# Shaping a nanobody against a BolA-like protein

Our target is a BolA-like protein from Metakinetoplastina. The site we will look at combines a helical surface with the edge of a neighboring sheet.

Target sequence: MFRMTRLRMAITAADIEAKLRNSEKLKPVHGVKVVDVSGGCGSFFNITVTSAAFRDRSLVQQHRLVNEVLKGEIPLIHGFSLTTKVE

Starting nanobody: EVQLVESGGGLVQPGGSLRLSCTASGMISSIIDMGWYRQAPGNQRELAATIDSSDIKSYADSVKGRFTISRDKNTVYLQMNSLKPEDTAVYYCHLFTFINGEISEYYWGQGTQVTVSS

A model of the two together, with the target as the first chain:
Amino acid sequence: MFRMTRLRMAITAADIEAKLRNSEKLKPVHGVKVVDVSGGCGSFFNITVTSAAFRDRSLVQQHRLVNEVLKGEIPLIHGFSLTTKVE
Amino acid sequence: EVQLVESGGGLVQPGGSLRLSCTASGMISSIIDMGWYRQAPGNQRELAATIDSSDIKSYADSVKGRFTISRDKNTVYLQMNSLKPEDTAVYYCHLFTFINGEISEYYWGQGTQVTVSS
């Protein structure tokens, strides 16, 4: 029986997208686009989130809500840019 | 493109003080939060202190009463007094800002080492 060594993996655009799409705080999510713009190194991402949860919130509140959802991922990356849309 | 330049780390004896600074430059529309996280070897990066656009400050329990955060325009400072060996970490400046009226960015600095040791 072989023992498998755990591999280290960088956080991916797919990981971030899944976190955003599955968030109870952002329901209903109408769209998520996450692009790794660090050449595939997983260090900087461009993020667009479309969610009805943003309705009647100020822009700052919308962006803080996304940051709260991603609080576990943010320390693992170098940074990101964010655009939010209601619909 | 936003850049963060950190300084002020170093080696200090227990009970000593250090002052960190971090200056944000580039395309910055309005800063939402600035602050400092820290990461000790083998640990996850954790919040040390933040300051928002209304000068509301927040501190980790482990640093309250010893650390003071302040901001002057695009520069954030962390005054660290009564330093303990457990404060040894890489300290990362962070910035949460709008780069225009609609897009925000969240960035980390390169980090500055703080070592508290006899």

Numbering runs sequentially along each chain, without antibody conventions. Every structure and outcome you will meet is computed, not measured.

At the start, the binder's CDR3 lies along the target's strand, pairing backbones with F80 and L82. Binder F96 and F98 cover the helix around target H63, and framework W108 meets target I74 to H78. Each mutant is built on the best design so far and compared with it.

## S104I and E105N

In simulations, this mutant is predicted to bind far less favorably. Binder S104 had hydrogen-bonded to target H63, and binder E105 rested against target S81. Isoleucine cannot make that side-chain bond, but with no reliable pose, we cannot say which replacement matters.

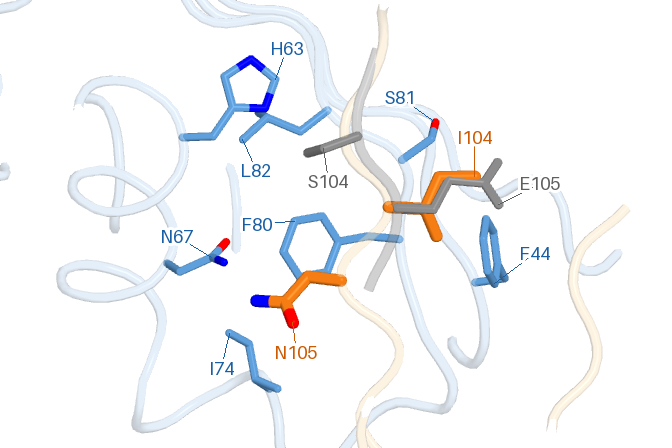
S104I and E105N laid onto the earlier pose near target H63 and S81, with old side chains gray, new ones orange and target residues blue. In every panel, a dashed line is a polar contact in that particular model; a bond that most other predictions lack is treated as absent in the text.

## I103T and Y106N

Here predicted binding goes up. In CDR3, threonine turns a glancing contact into a hydrogen bond with target T83. Asparagine gives up tyrosine's contact with target I74, bonds to target N67 and preserves the backbone pairing. Either new polar partnership could help, and we carry both replacements forward.

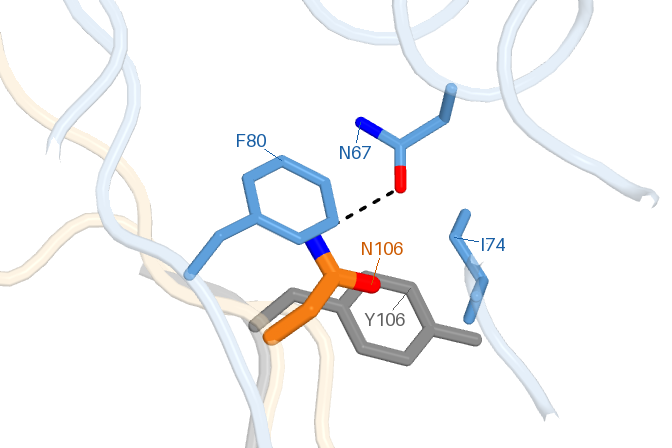
Y106N with target N67, I74 and F80.

## F98Y and N106I

With these in place, predicted binding falls. The tyrosine bonds to target V60's backbone but loses phenylalanine's contact with target H63. The isoleucine trades the bond to target N67 for contact with target I74 and G79. The gains apparently do not cover the losses.

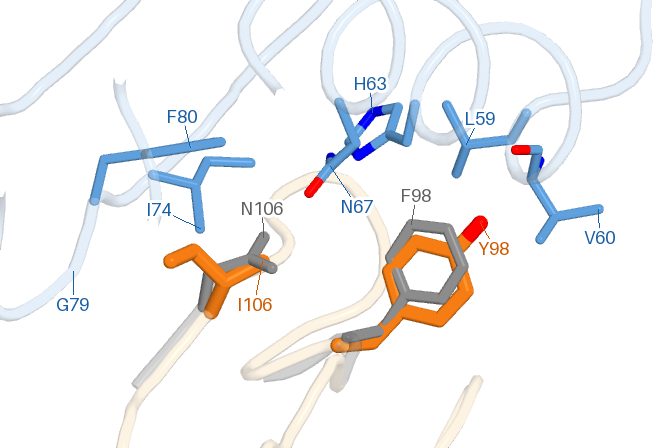
F98Y and N106I with target V60, H63, N67 and I74.

## D33E and E105H

This time the modelled binder holds the target less firmly. In CDR1, the longer acid retains the salt bridge to target R64, while histidine meets target S81 as glutamate did. These contacts leave the decline unexplained.

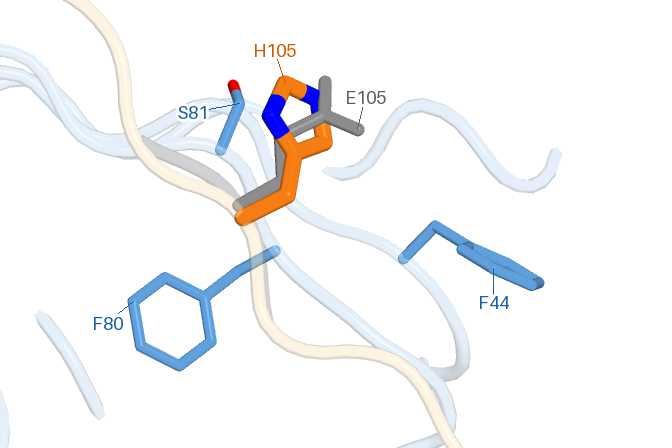
E105H with target F44, F80 and S81.

## D52S and Y107P

The simulated mutant is expected to bind much less favorably, and its placement is uncertain. Binder D52, in CDR2, only grazed target R64, while binder Y107 leaned on target F44. Proline removes that aromatic ring and constrains the backbone beside the paired strand, making it our likelier suspect.

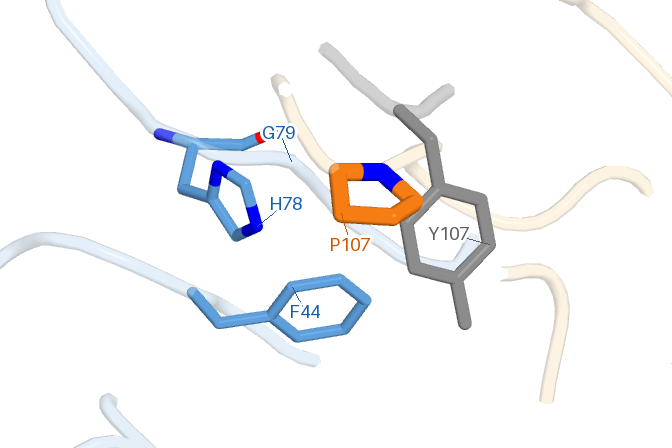
Y107P laid onto the earlier pose near target F44, H78 and G79.

## D33W and E102L

Predicted binding goes down sharply, and the binder docks differently. Its residue 33 abandons the salt bridge with target R64 for contact with target I74. The once peripheral residue 102 now pairs backbones with target L82. Losing the charged anchor may contribute to the shift.

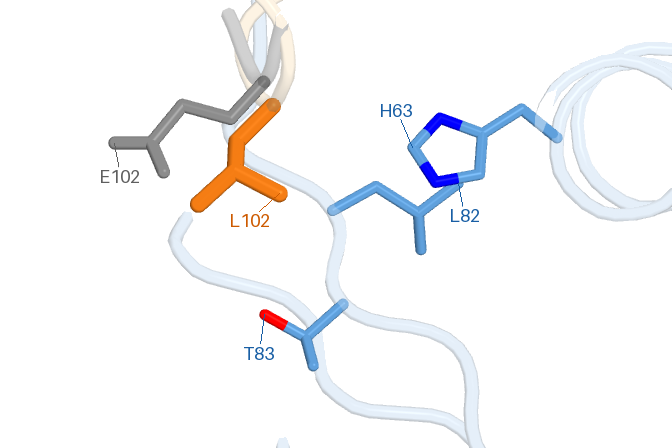
E102L near target H63, L82 and T83, with the old binder laid onto the new pose.

## F96L and Y107W

With this pair, computed binding stays about level. Of phenylalanine's target partners H63, R64 and N67, the smaller leucine retains only N67. Tryptophan reaches target H78 as well as F44, and binder D52 gains a salt bridge to target R64. These changes may offset each other, and we keep neither replacement.

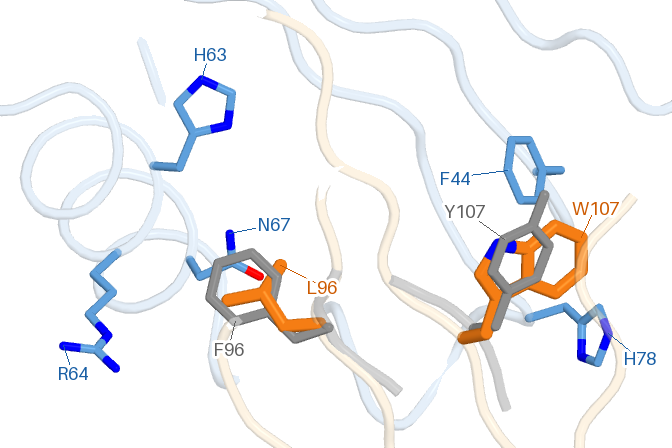
F96L and Y107W with target F44, H63, N67 and H78.

## F96Y and F98Y

Now the binder is predicted to hold on far less firmly. Both phenylalanines lay against the target helix, between L59 and N67. Added hydroxyls may be awkward to bury there, though no dependable pose emerges to show it.

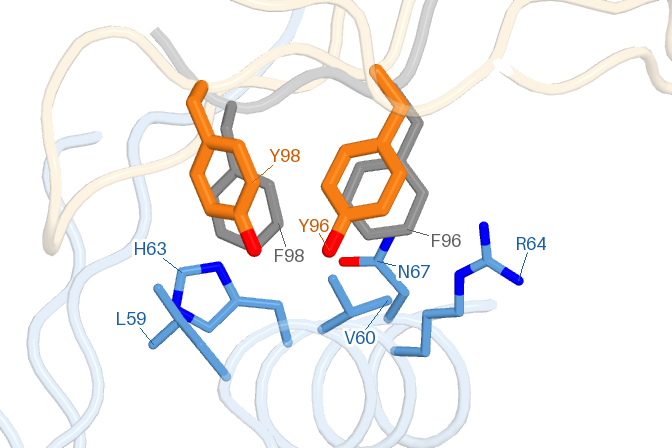
F96Y and F98Y with target L59, V60, H63 and N67.

## S104A and E105H

In simulations, predicted binding is far less favorable. Alanine preserves the backbone pairing with target L82 but cannot hydrogen-bond to target H63 as serine did, and histidine only brushes target S81. The binder also loses its links from D33 to target R64 and from N106 to target N67. The serine hydroxyl may help seat the whole loop.

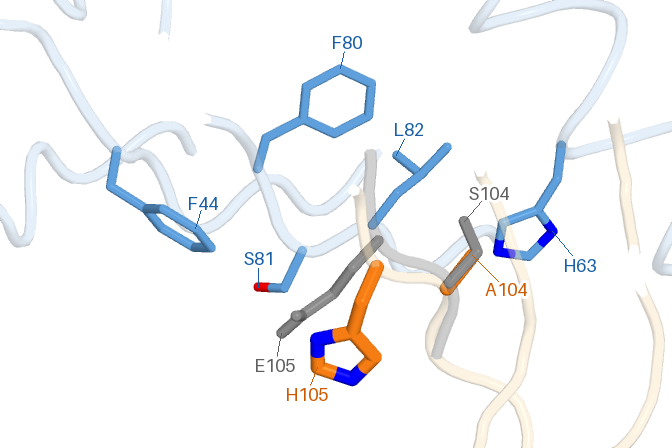
S104A and E105H with target H63, S81 and L82.

## T103N and S104N

Predicted binding drops steeply, with no trustworthy pose. The original hydroxyl-bearing residues bonded to target T83 and H63. Asparagine is polar too, so reach and shape may matter as much as polarity.

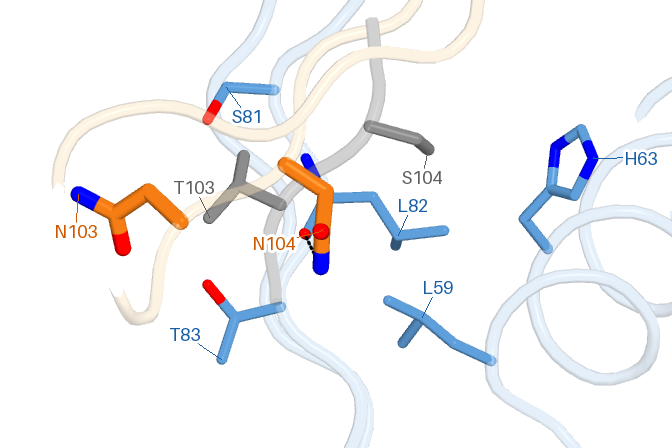
T103N and S104N with target H63, L82 and T83.

## G101S and E105R

With these replacements, predicted binding rises. Serine, like glycine, merely skims target L59. Arginine keeps the contact with target S81, adds a hydrogen bond to it and reaches target F44, whose ring can suit a long, positively charged side chain. Binder Y107 loses F44, while binder D52 gains a salt bridge to target R64. Arginine is the likelier contributor, and both go forward.

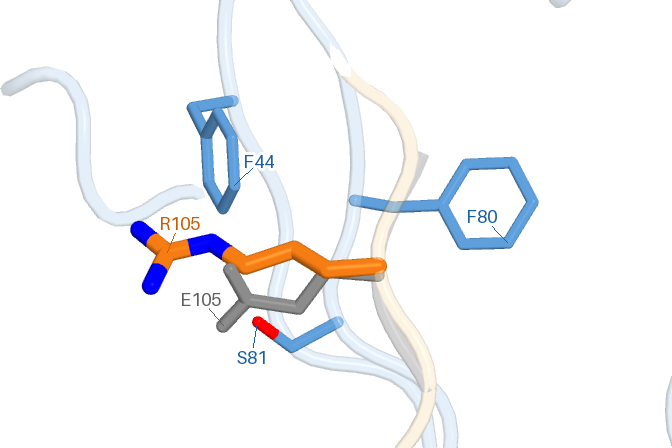
E105R with target F44, F80 and S81.

## I56V and N106F

The modelled binder holds the target about as firmly. Its residue 56, in CDR2, makes no lasting contact either way. Phenylalanine retains the pairing with target F80 and reaches target I74, as binder H94 loses that contact. It looks like an even trade, and we keep neither replacement.

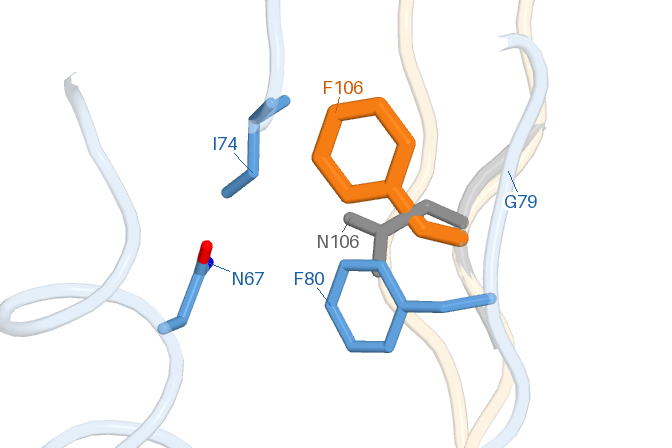
N106F with target N67, I74 and F80.

## D52R and F96Y

This mutant is expected to bind about as favorably. Arginine replaces a salt bridge with a like charge beside target R64. Tyrosine retains target H63 and N67 and adds F80. Neither stays, but notice that F96Y can be tolerated, which hints that F98Y caused the earlier double-tyrosine setback.

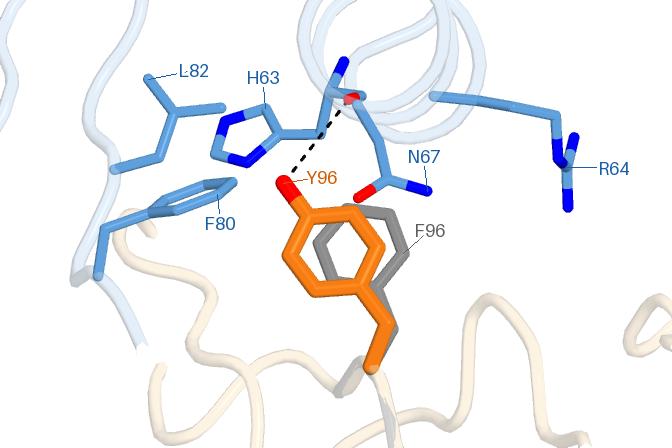
F96Y with target H63, N67 and F80.

## D52L and E102F

Predicted binding stays roughly put. Leucine still touches target R64 without the salt bridge, and phenylalanine, like glutamate, only grazes target L59 and T83. The charge at binder position 52 again seems dispensable. We leave both behind.

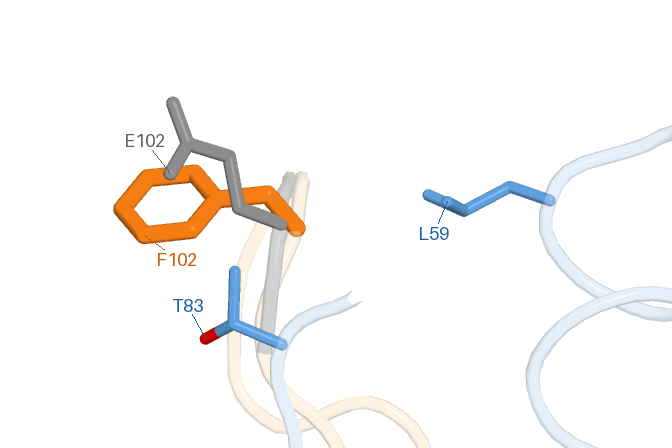
E102F with target L59 and T83.

## S54D and S58T

With this CDR2 pair, computed binding rises. Neither serine had a steady target contact. Threonine still has none, but aspartate forms a salt bridge to target R64, a plausible source of the gain. Binder F96 also shifts from target H63 toward I74 and F80, and binder R105 loses its bond to target S81. Both replacements go forward.

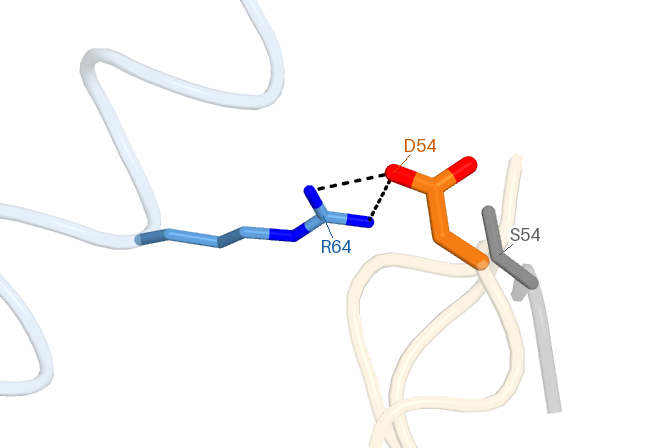
S54D with target R64.

## H94W and R105E

The binder is now predicted to hold less firmly. In CDR3, tryptophan meets target I74 just as histidine did, while glutamate leaves target F44 for S81. This fits a benefit from arginine, although the accompanying replacement prevents a clean test.

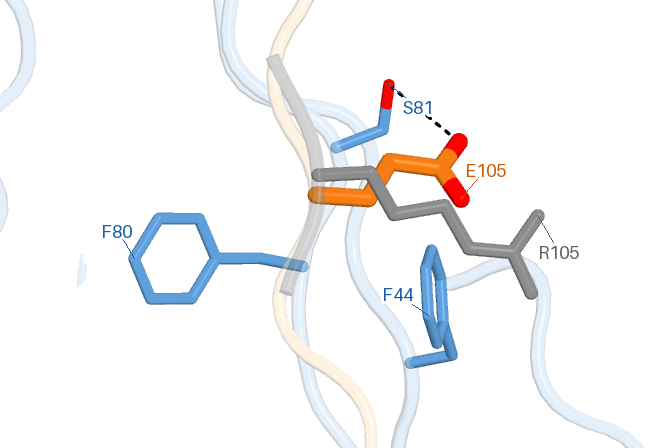
R105E with target F44, F80 and S81.

## I32L and N106V

In simulations, this mutant is predicted to bind less favorably. In CDR1, leucine touches target V60 where isoleucine touched H63. Valine preserves the strand pairing but loses asparagine's extra bond to target F80's backbone. Binder H94 and F96 also lose target I74, so several losses may add up.

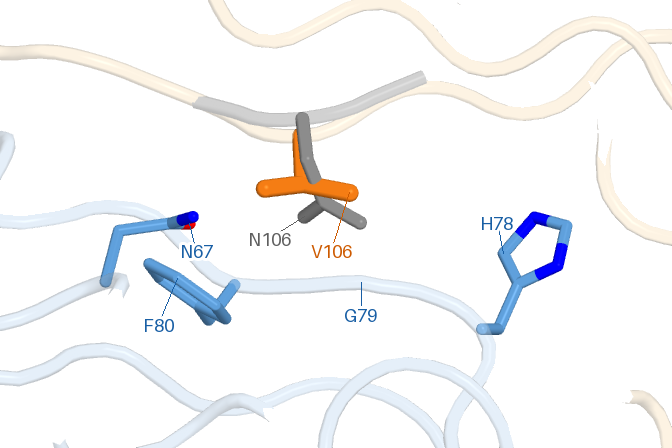
N106V with target G79 and F80.

## What this target wants

The best design overall carries S54D, S58T, G101S, I103T, E105R and Y106N. Its modelled interface is confident, and its predicted binding is far better than the starting nanobody's.

Final nanobody: EVQLVESGGGLVQPGGSLRLSCTASGMISSIIDMGWYRQAPGNQRELAATIDSDDIKTYADSVKGRFTISRDKNTVYLQMNSLKPEDTAVYYCHLFTFINSETSRNYWGQGTQVTVSS

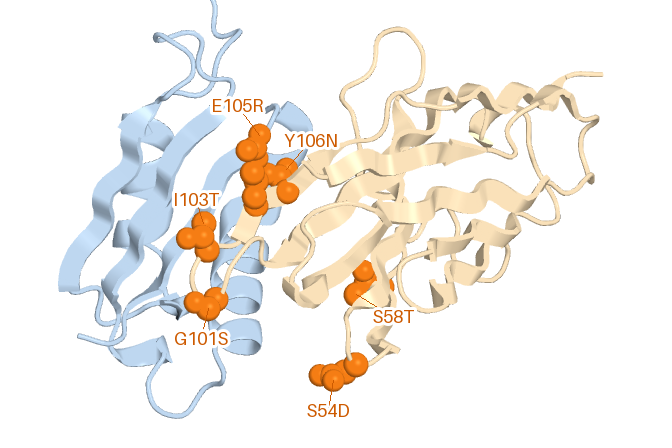
The final complex, with target pale blue, binder pale orange and changed side chains as orange spheres.

The predictions favor a CDR3 paired with the target's strand at F80 and L82. Along the binder, they favor threonine at 103 for target T83, serine at 104 for H63 and arginine at 105 for F44. Asparagine suits binder position 106, where phenylalanine appears tolerable, while isoleucine and valine appear only in poorer mutants.

Around that strand, the models favor hydrophobic cover: binder F98 over target L59, V60 and H63, a nonpolar or aromatic residue at binder 96, and binder W108 against target I74, P75 and H78. Near target R64 they favor binder aspartate at 54, while position 52 is more forgiving.

They counsel against replacing binder S104 or D33, and against tyrosine at binder 98 or proline at 107. Because every replacement came with a partner, treat each of these preferences as an inference.